Side-chain requirements for a minibinder against a Hikeshi-like protein

A binder to this site must cover a largely nonpolar helical surface, satisfy the backbone hydrogen bonds of a strand edge, and accommodate the charged residues around both. The target is a Hikeshi-like domain-containing protein from Bacillariophycidae. Every structure and every reported effect on binding comes from computation, not experiment.

Target sequence: MNFDFSLQPNEAGTNSNAVTQVPTNGASQHQSPQPFGIIVPGYAVRTNFVPVDSSGMKFGLTLTCPGDIATPLASVHELVFFTLPNIPFPPNYGVLCYWQITAAVSQTPDLPPPSTGFELLGSIRPDRPSSVFHTGWSEHEQLLEVAQNNTPVTLTIGVSLEPLENLQNIAGSSVSASKLFVAQKIASDLFNFMQSFDTGTGGAGQMVVPNNIFERWFKRFEARFQRDPNFFLKSED

Starting binder: MSKEKEKEKPYMYIGGPPKWFREIIKSIAELLEELSKSGKSRSEIIIIAIKALYKHLEKKIKEENKKRRKKK

In silico complex, binder last:
Amino acid sequence: MNFDFSLQPNEAGTNSNAVTQVPTNGASQHQSPQPFGIIVPGYAVRTNFVPVDSSGMKFGLTLTCPGDIATPLASVHELVFFTLPNIPFPPNYGVLCYWQITAAVSQTPDLPPPSTGFELLGSIRPDRPSSVFHTGWSEHEQLLEVAQNNTPVTLTIGVSLEPLENLQNIAGSSVSASKLFVAQKIASDLFNFMQSFDTGTGGAGQMVVPNNIFERWFKRFEARFQRDPNFFLKSED
Amino acid sequence: MSKEKEKEKPYMYIGGPPKWFREIIKSIAELLEELSKSGKSRSEIIIIAIKALYKHLEKKIKEENKKRRKKK
């Protein structure tokens, strides 16, 4: 898992956020904008990512809150990430985007500030050079803990250029854990619904259900979801 | 007089839940991942995903049942 985006001081901010370090490769070498950027809705476009190692494949951007972002991060629900045309990627490379929140100061001066660690935001492929990423920050327990009591925080956006083969594995394993859990719960709801309508007249390993079973399931799911958006995540029944 | 077709009486067969179930989980997970890039809220993403899923399953299962009838 390549989610360590320790940064050196740069023009994006004055914060030094050396939480976990990849073997260091020295100071930042790039002063110009990279061929990708991020938009926090309501704020100016940011393209001033800086390299975080000597590979030329990993970059970071630091935003302060309050400061670069005037509202609590829990109120930021979406980020827009994009790449510019003619990016000099090797063939078959994509982009993984990560985030980390770190308290701006430590209550204990000799210890590093509390941090969430890096988590996956999403990915960009060459054939889809822009996307809106859903942050999930309003419901993120570690973020809320780090930012409690209106503690100032630093947001770090990490970018990793990865072969598409690795992109599927990395995005799948990180995003897949939470998405797979949700998918399992949805599928269980569907299966239990179908079983309740199974006539039992099929052969072994078959269900016999009404032709419109899937539409019936969707309408029931939608109605229950409107009353409780988390109904399907609870117990199996 | 033209009348609505009665679709609710016909039944359909759905094969082997264990294999079928894993395919559904994978399809939902991929759909949720793709939709999370759309900028929509969590609630919108889930409803869009399950709407797309049920329509896909209706089409797939109808096609499989057509083949089953033809083999008779």
């Amino acid at each position: 898992m390549n989610f360590d985006f320790s940064l050196q001081p740069n023009e994006a901010g004055t914060n030094s956020n050396a939480v976990t370090q990849v073997p260091t490769n020295g100071a930042s070498q790039h002063q110009s904008p990279q061929p990708f950027g991020i938009i926090v809705p309501g704020y100016a476009v940011r393209t001033n990512f800086v390299p975080v190692d000597s590979s030329g494949m990993k970059f970071g951007l630091t935003l302060t809150c309050p400061g670069d972002i005037a509202t609590p991060l829990a109120s930021v629900h979406e980020l827009v990430f994009f790449t510019l045309p003619n990016i000099p990627f090797p063939p078959n490379y994509g982009v993984l985007c990560y985030w980390q929140i770190t308290a701006a100061v430590s209550q204990t001066p000799d210890l590093p500030p509390p941090s969430t660690g890096f988590e996956l935001l999403g990915s960009i492929r060459p054939d889809r050079p822009s996307s809106v990423f859903h942050t999930g920050w309003s419901e993120h327990e570690q973020l809320l803990e780090v930012a409690q009591n209106n503690t100032p925080v630093t947001l770090t956006i990490g970018v990793s250029l990865e072969p598409l083969e690795n992109l599927q594995n990395i995005a799948g394993s990180s995003v897949s854990a939470s998405k797979l859990f949700v998918a399992q719960k949805i599928a269980s709801d569907l299966f239990n619904f179908m079983q309740s309508f199974d006539t039992g007249t099929g052969g072994a390993g078959q269900m016999v259900v009404p032709n419109n079973i899937f539409e019936r399931w969707f309408k029931r799911f939608e109605a229950r979801f409107q009353r409780d958006p988390n109904f399907f995540l609870k117990s199996e029944d | 007089m033209s009348k609505e077709k009665e679709k609710e009486k016909p039944y359909m067969y759905i094969g082997g839940p264990p294999k079928w179930f894993r395919e559904i989980i994978k399809s939902i997970a991929e759909l949720l991942e793709e939709l999370s890039k759309s900028g929509k809220s969590r609630s919108e993403i889930i409803i869009i995903a399950i709407k797309a899923l049920y329509k896909h399953l209706e089409k797939k299962i109808k096609e499989e049942n057509k083949k089953r009838r033809k083999k008779k």

The 72-residue binder pairs a short strand with target residues Met207 to Val209 and lays two helices across the nonpolar surface. All residues cited with numbers above 72 belong to the target, and the rest to the binder. Each candidate is made from, and compared with, the current lead, initially the starting design.

1. Binding is evaluated for Leu32Lys + Ser41Ala, which is predicted to hurt it severely. Leu32, in the first helix, rests against target Lys179 and Val182. Lysine instead forms a salt bridge with Glu139, the pose shifts, and binder residues Met12, Ile14 and Glu33 lose packing contacts. Loop position 41 has no steady partner in either form. Placing a charge at a nonpolar contact is the likelier cause, although neither mutation is isolated.

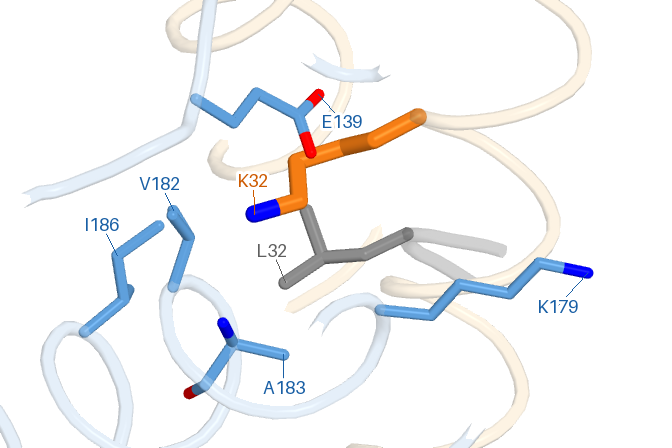
Leu32Lys, with the old side chain gray, the new one orange, and target residues including Glu139, Lys179 and Val182 blue. In every panel, a dashed line is a polar contact in that particular model; a bond that most other predictions lack is treated as absent in the text.

2. For Glu8Asn + Glu58Ile, the prediction is reduced binding. Loop residue 8 gives up marginal contact with target Asn212 and Arg216. In the second helix, Ile58 still meets Phe214 and removes a like charge near Glu215, which might be expected to help. However, Ile46 loses Phe221 and Ile47 loses Glu222, suggesting a less well seated helix, for which either mutation could be responsible.

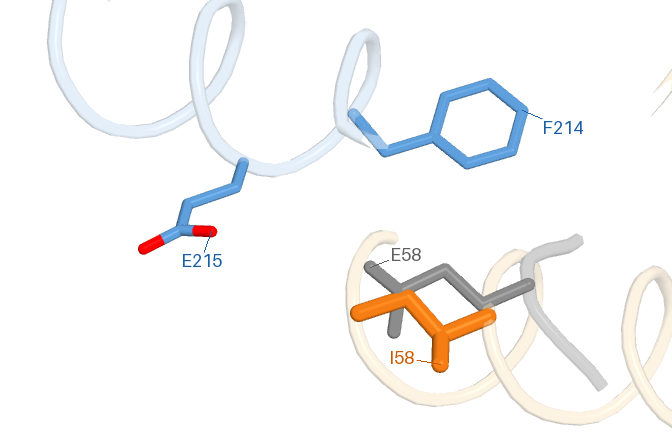
Glu58Ile beside target Phe214 and Glu215.

3. The Tyr11Gln variant engages the target, in the model, about as strongly as the current lead. The strand tyrosine spans target Thr199, Val208, Val209 and Pro210. Glutamine retains only Val208, but a backbone hydrogen bond to Asn211 appears, and the aromatic ring seems dispensable.

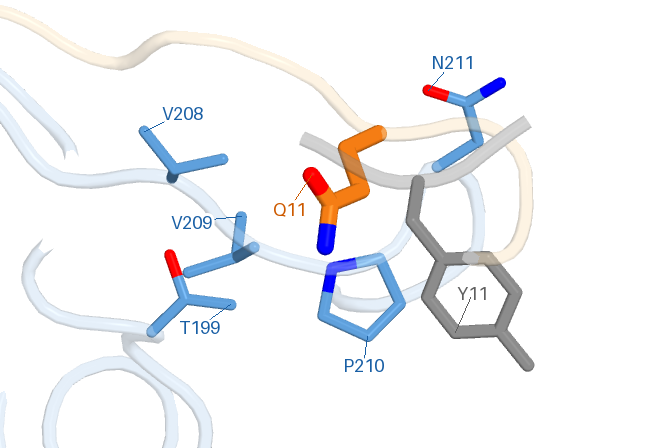
Tyr11Gln with target Thr199 and Val208 to Asn211.

4. Taken alone, Ser43Asn may well bind as tightly as the current lead, according to the calculation. Near the start of the second helix, asparagine keeps serine's contact with target Phe225 and also reaches Pro229, whose backbone gains a hydrogen bond from binder Arg42. Meanwhile Ile14 loses Phe214, and no net benefit emerges.

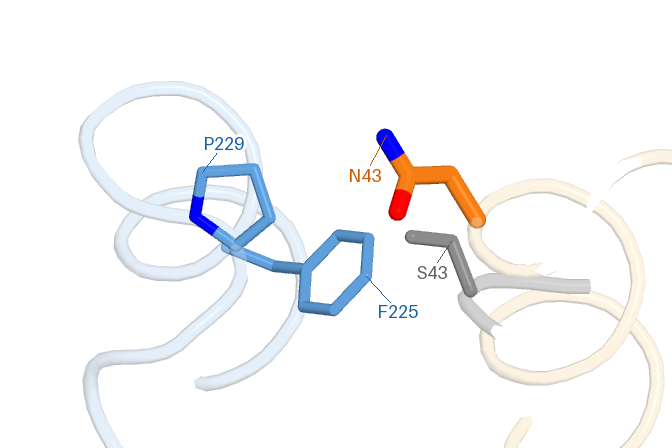
Ser43Asn beside target Phe225 and Pro229.

5. In essence, Tyr13Leu + Glu34Arg leaves predicted binding where it is. Strand residue 13 exchanges target Val208 for Gln206. Position 34, in the first helix, has no lasting target contact with either charge, which probably explains why the reversal is tolerated.

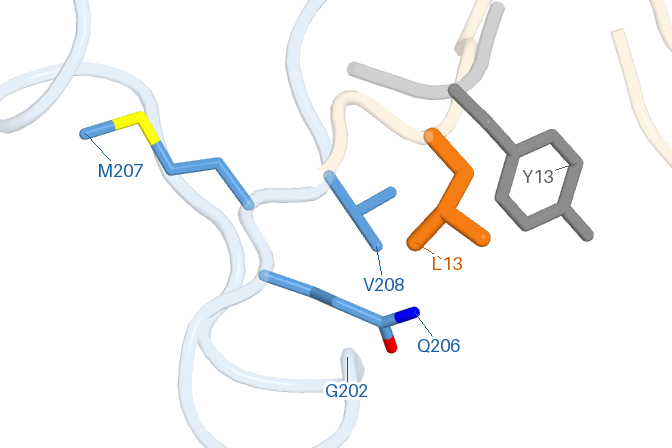
Tyr13Leu near target Gln206 and Val208, with the old binder laid onto the new pose.

6. Evaluation of Phe21Arg + Ser43Asn shows that it helps predicted binding, and this candidate becomes the current lead. Phe21, in the first helix, lies against target Ala187, Ser188 and Phe191. Arginine preserves the Phe191 contact while hydrogen bonding to Ser188 and forming a salt bridge with Asp237, so its aliphatic stem and charged tip appear to suit this mixed surface. Binder Trp20 and Ile24 also gain Phe191, while Asn43 again reaches Pro229 and Ile14 loses Phe214. Since Ser43Asn alone is neutral, the gain probably depends on Arg21, either by itself or with Asn43.

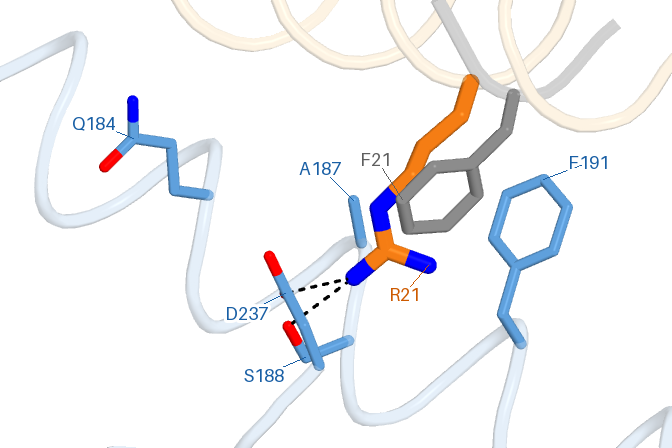
Phe21Arg among target Ser188, Phe191 and Asp237.

7. For Ile14Val, the prediction is essentially unchanged binding. The shorter strand residue touches target Met194 in place of Val209 and keeps its backbone hydrogen bond with Met207. Both side chains are β-branched and favor an extended backbone, which may make them interchangeable here.

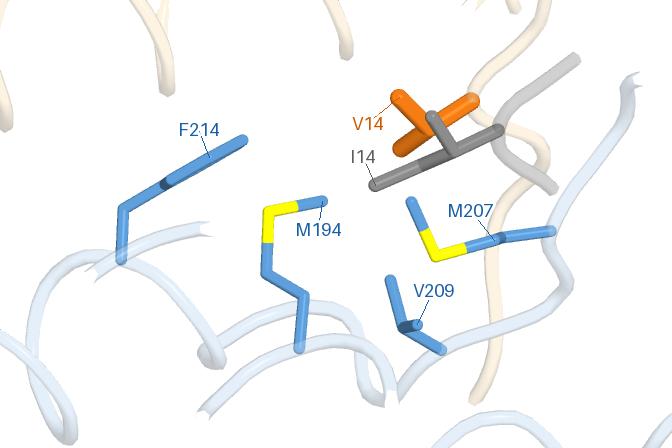
Ile14Val with target Met194, Met207 and Val209.

8. The Leu57Pro variant is computed to engage the target less strongly than the current lead. Residue 57 still touches target Phe214, but nearby Tyr54 loses Trp217, while Ile14 gains Met194 and Pro17 gains Gly205. Proline lacks the amide hydrogen needed within a helix, so strain in the second helix is a more plausible cause than any single contact.

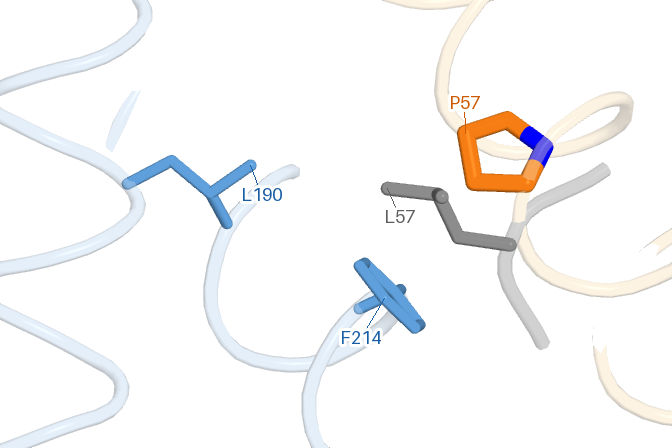
Leu57Pro near target Leu190 and Phe214.

9. On its own, Lys51Arg is expected to bind about as tightly as the current lead. Both side chains reach from the second helix to target Phe218. Arginine adds a salt bridge with Glu222, and Pro17 gains Gly205. The new ion pair may barely repay the cost of removing water from its charges.

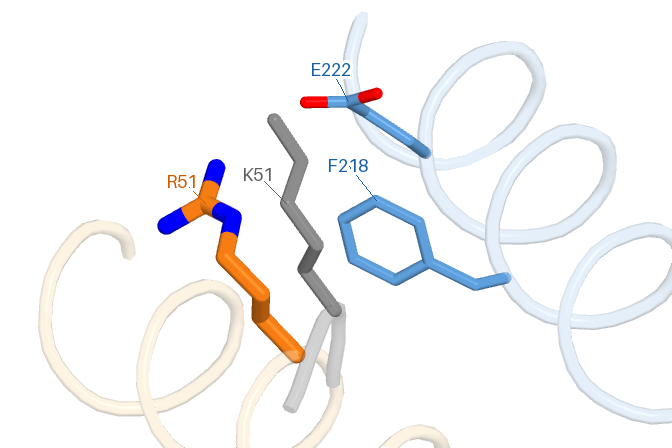
Lys51Arg beside target Phe218 and Glu222.

10. Overall, Met12Phe + Ile50Val moves predicted binding in neither direction. Phe12 keeps the strand's backbone bond with target Val209 and adds one to Asn211, but loses methionine's packing against Val209, Asn211 and Phe214. Val50, in the second helix, retains Ile186, Trp217, Phe218 and Phe221. Around it, Ile46 gains Val182 and Ile47 gains Phe221 as Tyr54 loses Trp217, suggesting compensatory repacking.

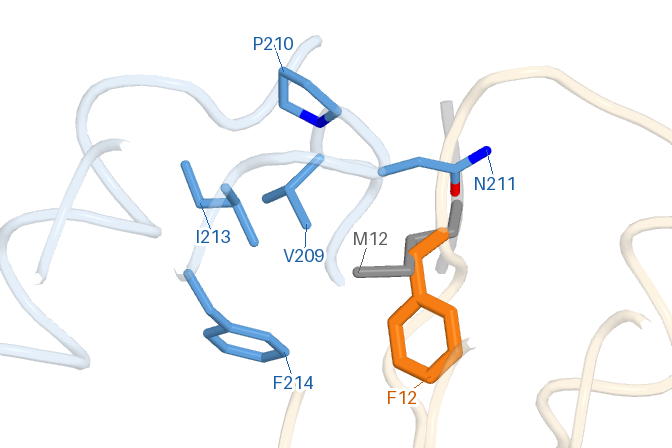
Met12Phe with target Val209, Asn211 and Phe214.

11. Binding is computed for Tyr13Leu + Arg68Met, which neither helps nor hurts it. Leu13 again trades target Val208 for Gln206, and Ile14 recovers Phe214. Arg68, late in the second helix, only grazes Gln206, so little appears to be forfeited when methionine finds no steady partner.

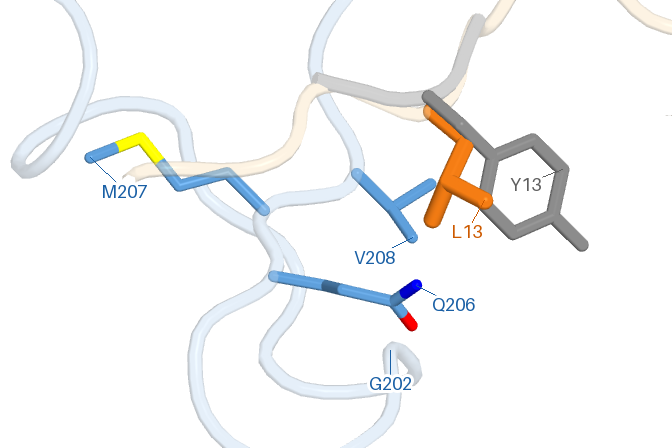
Tyr13Leu with target Gly202 and Gln206 to Val208.

12. For Ala29Phe, the prediction is no appreciable effect on binding. Alanine in the first helix touches target Leu180, and the ring extends this to Ser176 and Lys179. Binder Ile14, Pro17 and Ile28 also gain contacts, whereas Ile46 loses Phe232. The site seems to accept bulk without rewarding it.

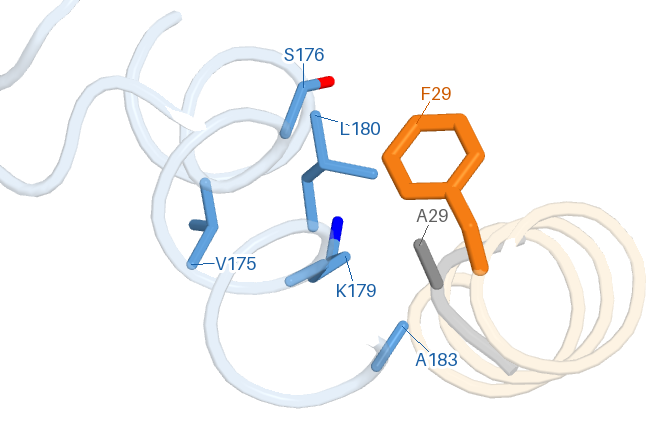
Ala29Phe near target Ser176, Lys179 and Leu180.

13. The Met12Ile variant is modelled as engaging the target about as strongly as the current lead. Isoleucine preserves the backbone bond with target Val209 and the packing against Val209 and Asn211. It no longer reaches Phe214, a contact that seems unnecessary from this position.

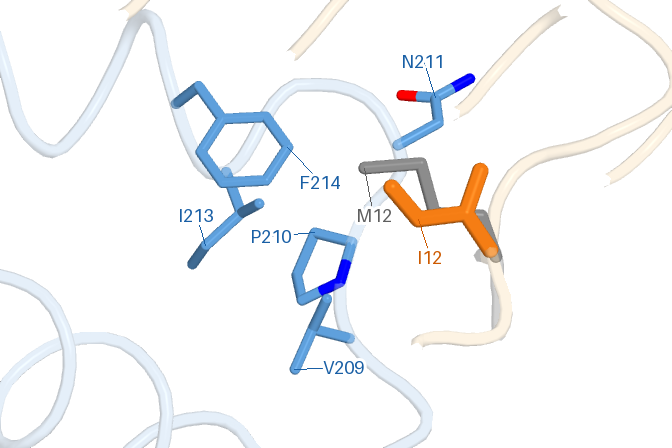
Met12Ile beside target Val209, Asn211 and Phe214.

14. Taken together, Tyr11Gln + Ile50Val may well match the current lead in predicted affinity. Gln11 again keeps only target Val208 among tyrosine's packing partners. Val50 holds Ile186 and the same aromatic cluster as isoleucine, and Ile47 again gains Phe221, perhaps making up for the missing methyl group.

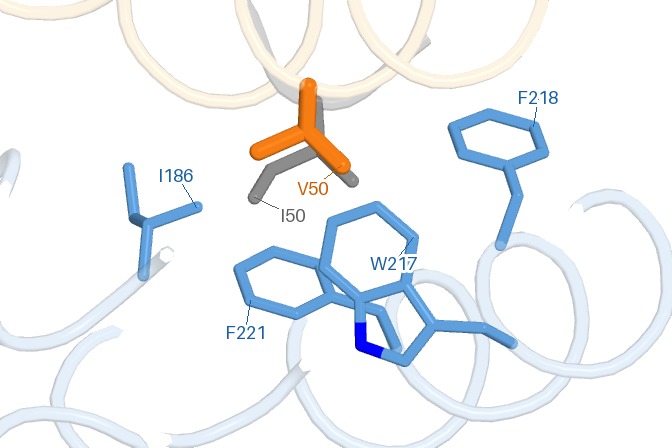
Ile50Val among target Ile186, Trp217, Phe218 and Phe221.

15. In sum, Ile24Met + Tyr54Gly pushes predicted binding downward. Tyr54, in the second helix, covers target Phe214, Glu215, Trp217 and Phe218, whereas glycine scarcely reaches Phe214. In the first helix, residue 24 moves from Phe191 to Ala187 and Leu190, and Trp20 loses Phe191 and Phe214. Separating Glu58 from Glu215 does not rescue the candidate. Glycine plausibly uncovers the aromatic patch and loosens the helix, although Met24 may contribute.

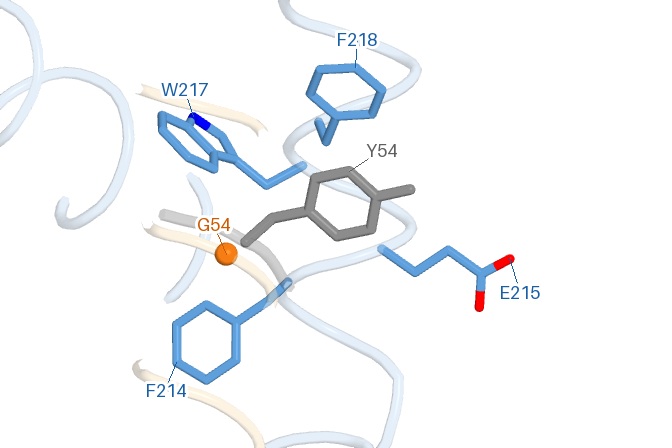
Tyr54Gly facing target Phe214, Glu215, Trp217 and Phe218.

16. Evaluation of Met12Gln + Glu33Arg finds neither benefit nor harm to computed binding. Gln12 stays paired with target Val209 and in contact with Asn211, exchanging its other packing for hydrogen bonds to the backbone of Pro210 and Asn211. In the first helix, Arg33 gives up glutamate's hydrogen bonds with Ser176 and lies against Lys179. Pro17 gains Gly205. These changes may be individually small or may cancel.

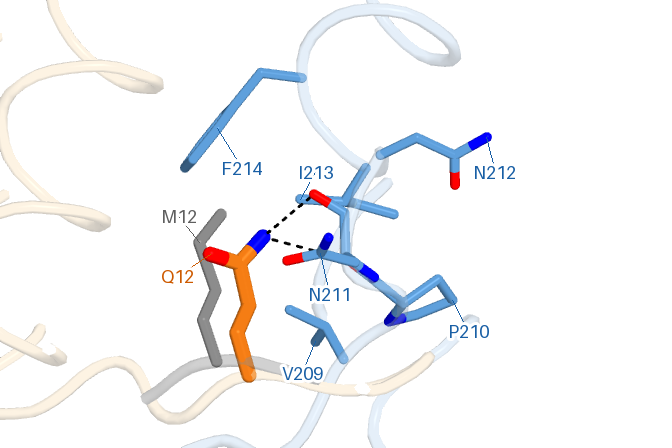
Met12Gln along target Val209 to Phe214.

17. For Met12Val, the prediction is enhanced binding, and this candidate becomes the current lead. Valine keeps the backbone bond with target Val209 and the packing against Val209 and Asn211, but not Phe214. Nearby, Tyr13 gains Gly202, Ile14 gains Met194 and Pro17 gains Gln206, while Trp20 loses Phe191 and Tyr54 loses Trp217. Isoleucine is also β-branched and has the same partners without any gain, so direct contacts do not explain the result. Valine's smaller size may let the strand settle more closely.

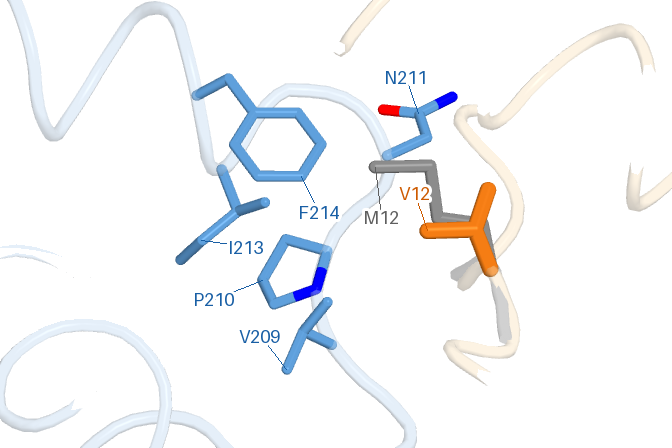
Met12Val beside target Val209, Asn211 and Phe214.

The best design overall carries Met12Val + Phe21Arg + Ser43Asn. It is predicted to bind better than the starting design, and its interface is modelled with confidence.

Final binder: MSKEKEKEKPYVYIGGPPKWRREIIKSIAELLEELSKSGKSRNEIIIIAIKALYKHLEKKIKEENKKRRKKK

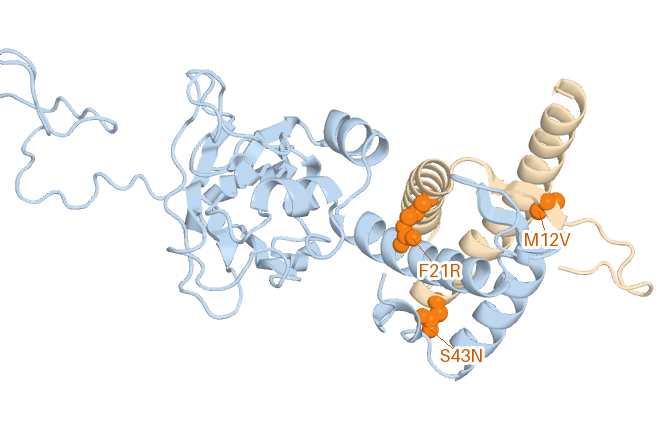
The final complex, with the target pale blue, the binder pale orange, and side chains that differ from the start as orange spheres.

The predictions favor a binder whose backbone at positions 10, 12, 14 and 16 pairs with target Asn211, Val209, Met207 and Gly205. Valine is preferred at 12 over the larger residues tried, while positions 11, 13 and 14 tolerate substitution. The first helix is best served by arginine at 21, tested alongside Asn43, which links Phe191 with Ser188 and Asp237. Nonpolar side chains at 24, 25, 28 and 32 continue that face. In the second helix, aliphatic residues at 46, 47, 50, 53, 57 and 61 join Tyr54 in covering the target's aromatic surface, with isoleucine or valine apparently acceptable at 50.

The predictions disfavor proline at 57. Less certainly, because each comes with a second mutation, they also disfavor lysine at 32, glycine at 54 and isoleucine at 58. Extra bulk at 29 and an added salt bridge at 51 bring no computed gain in binding.